Shaping a minibinder against hemin/hemoglobin-binding protein 1

A tryptophan sits in a loop of hemin/hemoglobin-binding protein 1 from Listeria monocytogenes, sharing a surface with three tyrosines, a methionine and a run of aspartates. A helical minibinder of 90 residues lies across this site, mainly by way of its fourth helix. Every structure here is a computed model, and every outcome is a prediction rather than a measurement.

The target: ALKDGTYSVDYTVIQGDSDSASMANDYFDKPATVTVNGGKSTVSLQVNHSKWITGLWVEGNAVSVTSKNASSDTRKVSFPVSTLSNPVNAKIKVDIDDDDLNYHHEYQIKLRFDEGSAKALAGAVKSSDNNTTTPATKSDSSNKVTNPKSSDSSQMFLYGIIFVATGAGLILLKRRAIFK

The starting binder: MITFEEFVDLLERLAAGRASDADKDAIKEYIDGLAASEALREEYRRELAKLPEESKKSKLARAVALERDDFGPKATGETVLEAFSKLLKR

Predicted complex (target, then binder):
């Protein structure tokens, strides 16, 4: 679990009944900001195409809209999550209309956060404002005690493999070249 | 198989009520291809990004992709086309 603080955390929007990325993933800007306070995590992120992505509920609760920008068609939302270690259930509403199209659909998604990608956002240097720089005290491996299940488990989520390999052979993934 | 541009033209024809049975078969085949081909999905995303966002073509293509997603691993051209057709007028 992350210590109290504010972090930048990568995430992927995946399908509700599969670990494959959802096409809706493109409507969610990365990374998210996660604030941990007292062991409770609150996520903030930006949704693009806000005029079409008209509802978002996370763990059953409508998200809070914290700002909107009509000129970029985006909005920022904030919501608590019960965990960053497993996909979090959510529901999205999509409304797209045209003369011959009345697309109005709510469907299940999950938010899969990459907790290992968490980077503490630059906090104020606390300690004394002295100009003393500590020599890099790096840790000698402060004991790699941080591999609870070996990183292999996180690899099983097949980041970015929505392509052919959803349940098929591309599990041997050529990598994310296609996403970037 | 038809191209992305041809696919979207067929979707417009479908939305206007003018798609022939052959047009519908081509649409289904393309959607099946999206399920089977990473390259086609990547092309779809790139080509979709080039369309004017508020155009009917862009909206139809986005709706079809989201509808396919809603079916998840069970998506086929037949099931997606059937569901998508119900979202069109008339």
């Amino acid at each position: 679990a992350l210590k109290d603080g504010t972090y930048s955390v990568d995430y992927t929007v995946i399908q509700g009944d599969s670990d494959s990325a959802s096409m809706a993933n493109d409507y969610f800007d990365k990374p998210a900001t996660v604030t941990v306070n007292g062991g409770k995590s609150t996520v903030s992120l930006q949704v693009n195409h806000s005029k079409w992505i008209t509802g978002l509920w996370v763990e059953g609760n409508a998200v809070s809209v914290t700002s909107k920008n009509a000129s970029s068609d985006t909005r920022k939302v904030s919501f608590p999550v019960s965990t960053l270690s497993n996909p979090v259930n959510a529901k999205i509403k999509v409304d797209i209309d045209d003369d011959d199209l009345n697309y109005h659909h709510e469907y299940q998604i999950k938010l899969r956060f990459d907790e290992g990608s968490a980077k503490a956002l630059a906090g104020a240097v606390k300690s004394s404002d002295n100009n003393t720089t500590t020599p890099a005290t790096k840790s000698d491996s402060s004991n790699k005690v941080t591999n609870p299940k070996s990183s292999d488990s996180s690899q099983m989520f097949l980041y970015g493999i929505i392509f052919v390999a959803t349940g098929a052979g591309l599990i041997l993934l050529k990598r994310r070249a296609i996403f970037k | 198989m038809i191209t992305f541009e041809e696919f979207v033209d067929l979707l417009e024809r479908l939305a206007a009520g003018r798609a022939s049975d052959a047009d519908k078969d081509a649409i289904k085949e393309y959607i099946d291809g999206l399920a089977a081909s990473e390259a086609l999905r990547e092309e779809y995303r790139r080509e979709l990004a080039k369309l004017p966002e508020e155009s009917k073509k862009s909206k139809l293509a986005r709706a079809v992709a989201l509808e396919r997603d809603d079916f998840g691993p069970k998506a086929t051209g037949e099931t997606v086309l059937e569901a998508f057709s119900k979202l069109l007028k008339r």

Each step begins from the best design so far, and all changes are to the binder.

1. What does p.Asp70Tyr do? In helix 4, Asp70 hydrogen-bonds to target His105 and rests against target Tyr107. The variant ranks far lower, and the model cannot place it reliably. A tyrosine ring may be too bulky here.

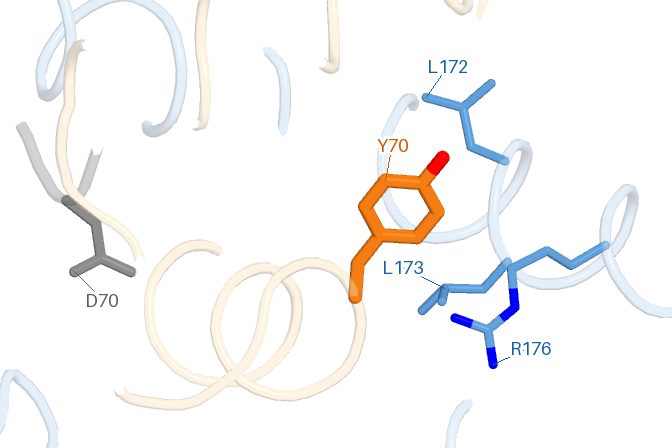
Change p.Asp70Tyr, with the old side chain gray, the new one orange, and target Leu172, Leu173 and Arg176 blue. Throughout, dashed lines are the polar contacts of just the one model drawn; the discussion ignores those that don't recur across predictions.

2. How does p.Gly72Tyr fare? This loop glycine only grazes target Gln15 and Asp17. Predicted affinity holds about level, so glycine stays. The tyrosine leans on Asp17, but the binder shifts and its Asp70 loses the bond to target His105, perhaps cancelling any gain.

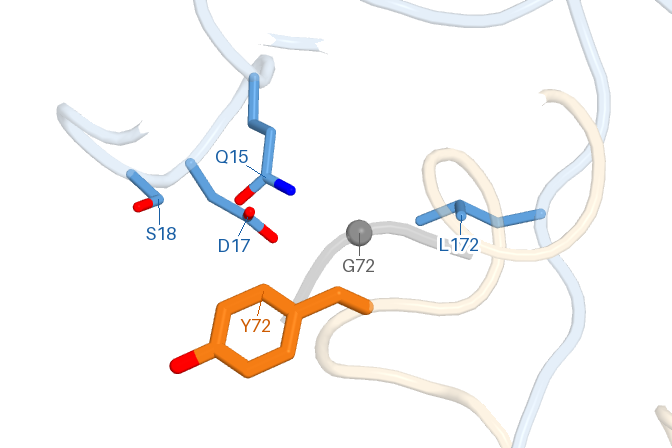
Change p.Gly72Tyr with target Gln15, Asp17 and Ser18.

3. What follows from p.Arg62Met? Arg62, in helix 4, hydrogen-bonds to target Tyr27 and lies against target Trp52. The design is less likely to bind, by the model. Methionine touches target Met23, Tyr27, Trp52 and Ile96, but the pose moves, and binder Leu60 and Ala63 lose their contacts with target Leu101 and Tyr103. Those losses may outweigh the new packing.

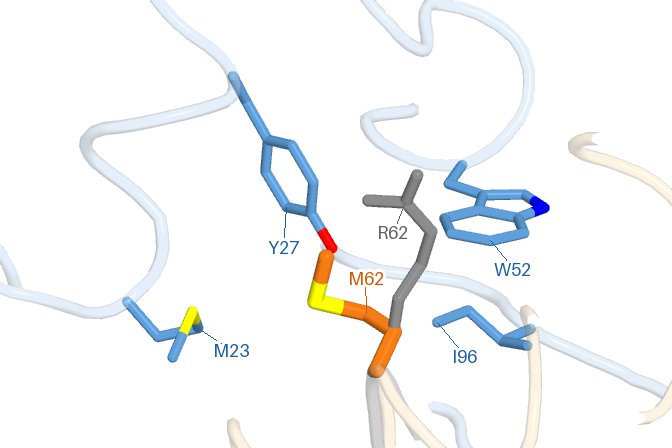
Change p.Arg62Met with target Met23, Tyr27, Trp52 and Ile96.

4. What about p.Glu67Leu? Glu67, on the same helix, hydrogen-bonds to target Tyr103. Predicted affinity falls. Leucine still meets the ring, but its side chain cannot hydrogen-bond, and binder Lys59 loses its salt bridge to target Asp98. The missing polar contacts are a plausible cause.

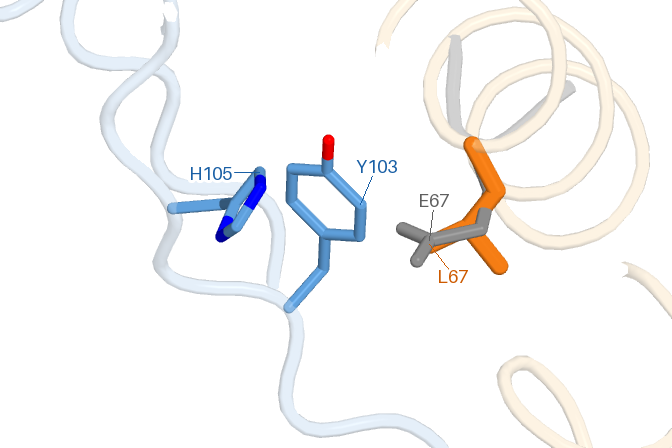
Change p.Glu67Leu with target Tyr103 and His105.

5. What happens with p.Ala36Phe? Ala36 sits in helix 2 and has no lasting contact with the target. The result is far inferior by the score, and its placement is uncertain. The contacts offer no explanation, though a large ring might disturb the binder's own fold.

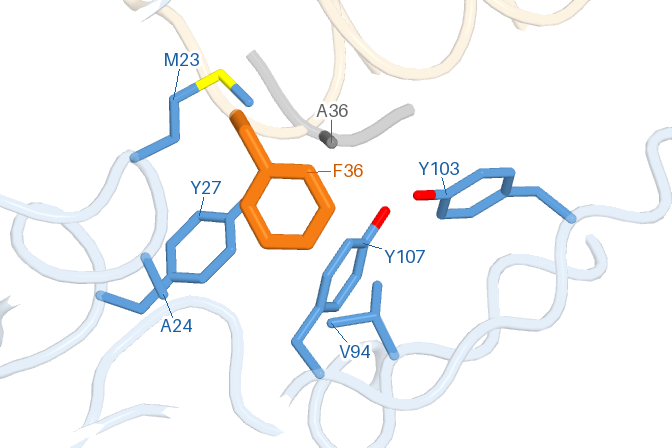
Change p.Ala36Phe with target Met23, Tyr27, Tyr103 and Tyr107.

6. Where does p.Leu87Ser lead? Leu87, in helix 5, touches target Tyr103 and makes a backbone hydrogen bond with target Asn102. This design ranks lower. Serine stays against Tyr103 but bonds to target His104 and His105, as the binder shifts and helix 4 loses contacts. A larger side chain may be needed to keep the binder aligned with this strand.

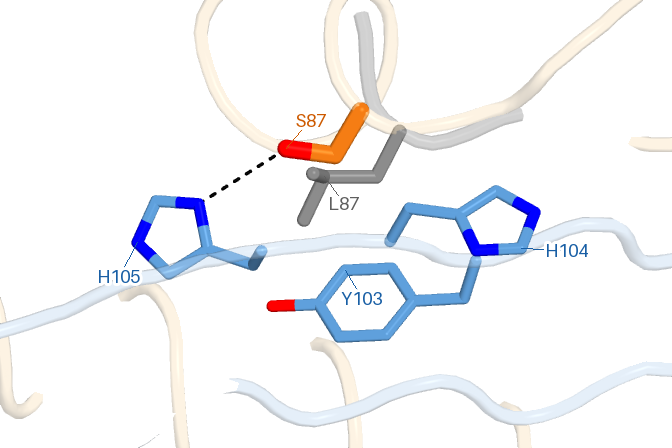
Change p.Leu87Ser with target Tyr103, His104 and His105.

7. How does the pair p.Arg62Met/p.Leu87His do? Arg62 contacts target Tyr27 and Trp52, and Leu87 contacts target Asn102 and Tyr103. Predicted affinity rises, and this replaces the start as the best design so far. Met62 nestles against target Tyr27, Trp52 and Ile96, while His87 keeps both of leucine's contacts. Since Met62 alone ranks lower, histidine appears to make the difference, but it may need the methionine to do so.

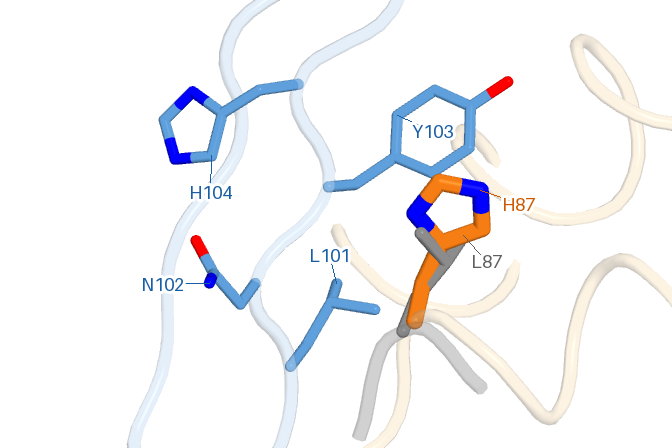
Change p.Leu87His with target Leu101, Asn102, Tyr103 and His104.

8. What comes of p.Arg68Phe? Arg68, in helix 4, just brushes target Gln15. The variant ranks far higher, and the change is kept. Phe68 settles against target Met23, as does binder Arg41, and binder Asp69 gains a hydrogen bond to target Tyr107. Aromatic rings pair well with methionine, which may explain part of the gain.

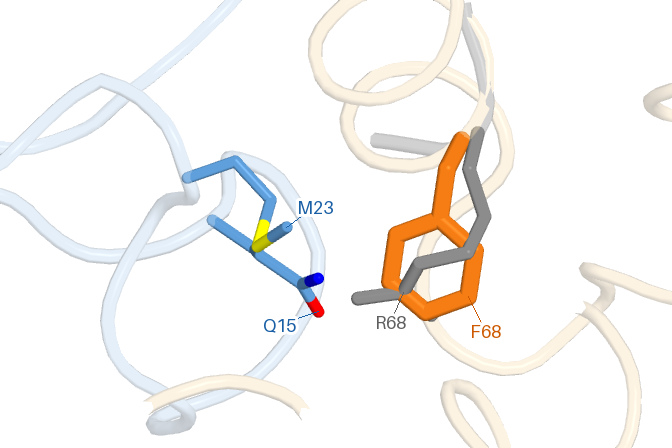
Change p.Arg68Phe with target Gln15 and Met23.

9. What is the effect of p.Ala15Lys/p.Met62Leu? Ala15, in helix 1, touches target Asp100, and Met62 meets target Tyr27, Trp52 and Ile96. The rank is about the same, and neither change is kept. Leucine has the same partners as methionine, and Lys15 adds a bond to the backbone of target Asp99. Binder Lys56 and Lys59 lose salt bridges, however, so gains and losses may balance.

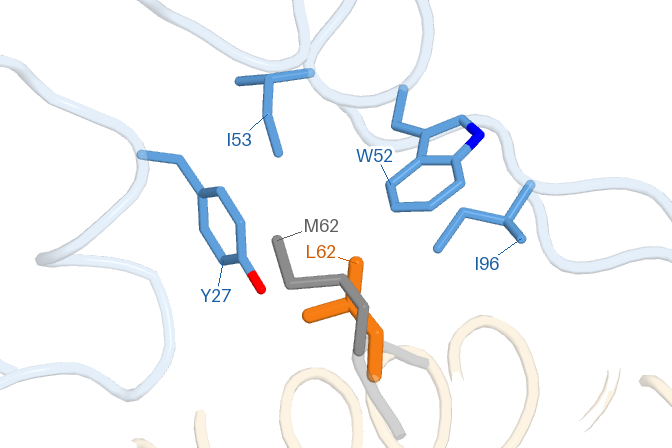
Change p.Met62Leu with target Tyr27, Trp52, Ile53 and Ile96.

10. And p.Ser58Ala? Ser58, in helix 4, makes only glancing contact with target Trp52. Predicted affinity is essentially unchanged, and serine stays. Alanine touches the ring just as lightly, suggesting that the hydroxyl contributes little.

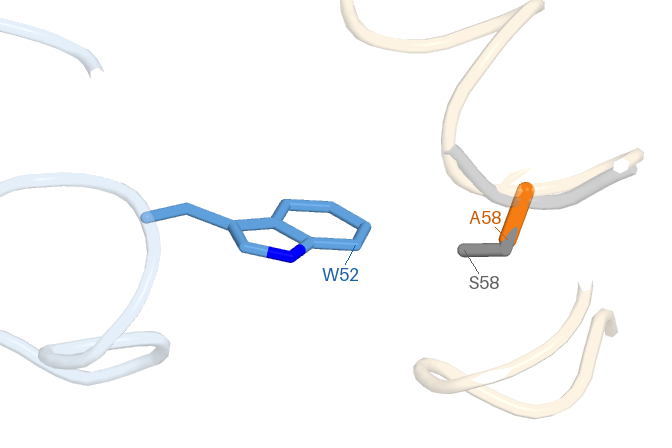
Change p.Ser58Ala with target Trp52.

11. How does p.Lys24Ile/p.Asp70Val compare? Lys24, in helix 2, has no regular target partner, while Asp70 bonds to target His105 and touches target Tyr107. The pair is slightly inferior by the score. Ile24 stays off the interface, and Val70 keeps both neighbors without the hydrogen bond. That bond may account for the small cost, though the two changes are not tested separately.

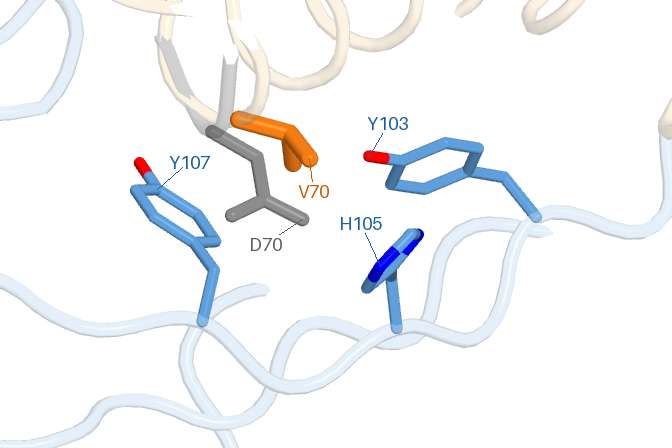
Change p.Asp70Val with target Tyr103, His105 and Tyr107.

12. What does p.Glu54Trp/p.Lys56Glu bring? Glu54, in a loop, forms a salt bridge with target Lys51, and Lys56, in helix 4, pairs with target Asp98 and Asp100. By the model, binding becomes less likely. Trp54 spreads over target Lys51, Trp52 and Asp73, but the salt bridges are gone and Glu56 faces aspartates of like charge. Repulsion probably contributes, although either change could be responsible.

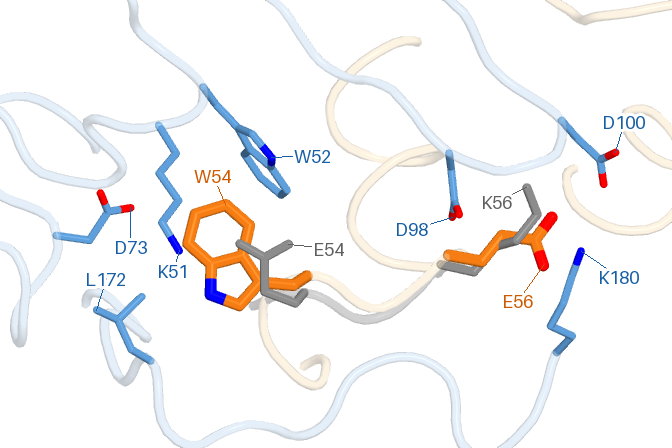
Changes p.Glu54Trp/p.Lys56Glu with target Lys51, Trp52, Asp73, Asp98 and Asp100.

13. How does p.Glu53His play out? This loop glutamate touches target His49 and lies near the like charge of target Asp73. The rank hardly moves, so glutamate remains. Histidine hydrogen-bonds to both residues and also meets target Trp52. These contacts look favorable and do not explain the flat result.

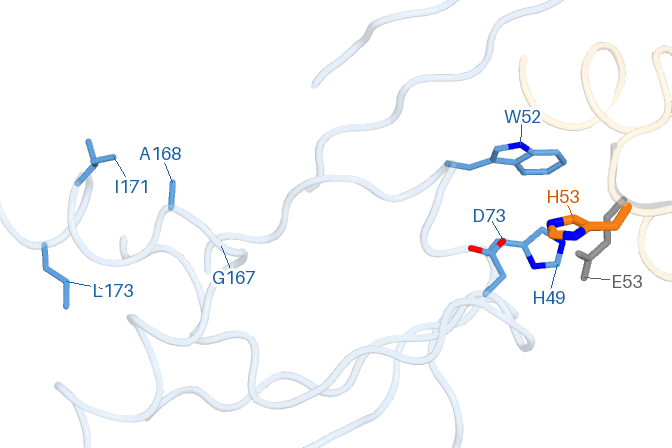
Change p.Glu53His with target His49, Trp52 and Asp73.

14. What about p.Ala49Ile? Ala49, in helix 3, makes no consistent contact with the target. Predicted affinity falls. Isoleucine reaches target Tyr27 and His49, but binder Arg45 loses a salt bridge to target Asp26, and binder Leu66 and Glu67 also give up contacts. The added bulk may unsettle the fit nearby.

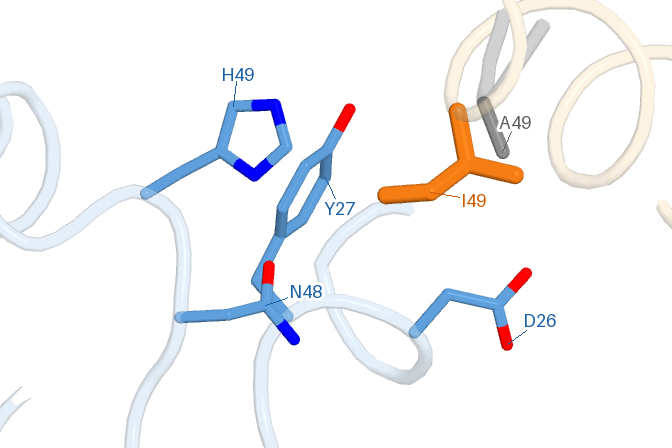
Change p.Ala49Ile with target Asp26, Tyr27, Asn48 and His49.

15. Where does p.Asp69Ser land? From helix 4, Asp69 hydrogen-bonds to target Gln15, Ser22, Tyr107 and the backbone of Met23. The variant ranks lower. Of those bonds, serine keeps only the one to Met23, probably because a short hydroxyl cannot span the partners that a carboxylate can.

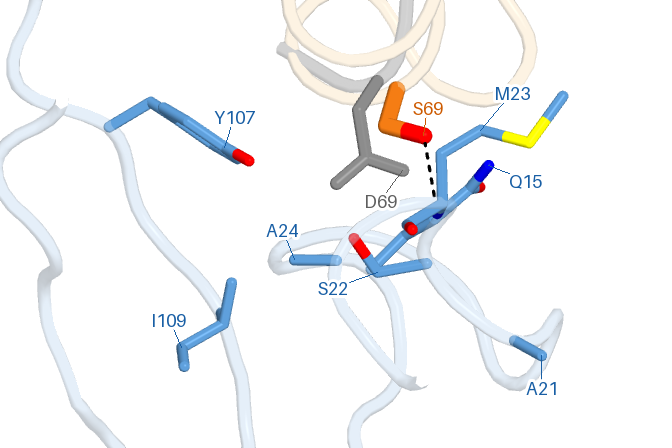
Change p.Asp69Ser with target Gln15, Ser22, Met23 and Tyr107.

16. What does p.Leu66Thr do? Leu66, in helix 4, sits among target Ala24, Val94, Tyr103 and Tyr107. The design is superior by the score, and the change is kept. Threonine trades Ala24 for target His105 while retaining the others, and binder Ser58 comes to rest against target Trp52. A smaller, partly polar side chain may fit better among these rings, though no hydrogen bond from Thr66 appears.

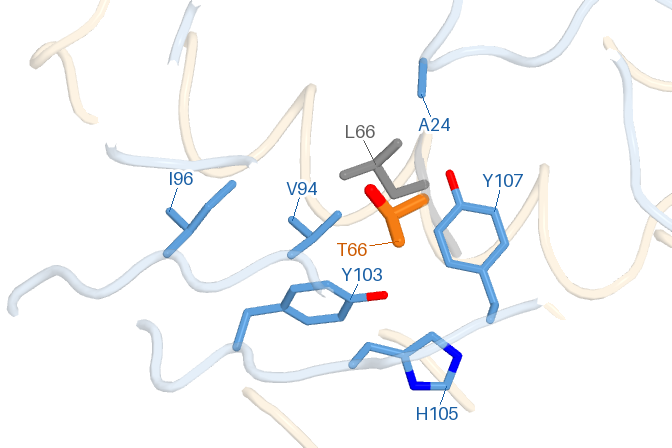
Change p.Leu66Thr with target Ala24, Val94, Tyr103, His105 and Tyr107.

The best design overall carries p.Arg62Met/p.Leu66Thr/p.Arg68Phe/p.Leu87His. It ranks far higher than the start, and its interface is predicted with confidence.

Its sequence: MITFEEFVDLLERLAAGRASDADKDAIKEYIDGLAASEALREEYRRELAKLPEESKKSKLAMAVATEFDDFGPKATGETVLEAFSKHLKR

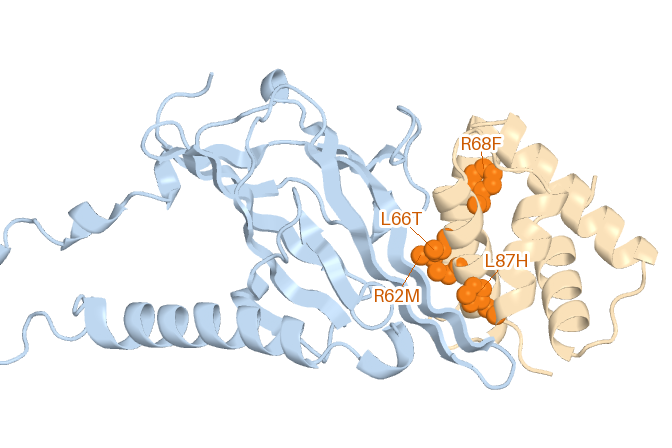
The final complex, with the target pale blue, the binder pale orange and the side chains that differ from the start as orange spheres.

The predictions favor a binder whose fourth helix combines nonpolar packing with well-placed polar groups. Alongside binder His87, which lies against target Asn102 and Tyr103, methionine or apparently leucine at binder position 62 suits target Tyr27, Trp52 and Ile96. A compact threonine is preferred at 66. So is phenylalanine at 68, although its contact with target Met23 is not a steady feature of the final model.

On the polar side, the predictions favor acidic side chains at binder positions 67, 69 and 70, which hydrogen-bond to target Tyr103, the cluster around Ser22 and Tyr107, and His105, respectively. Binder Lys56 and Lys59 complement the target's aspartate run, and binder Glu54 pairs with target Lys51. The models argue against large rings at binder positions 36 and 70, extra bulk at 49, leucine at 67, serine at 69 or 87, and probably a negative charge at 56.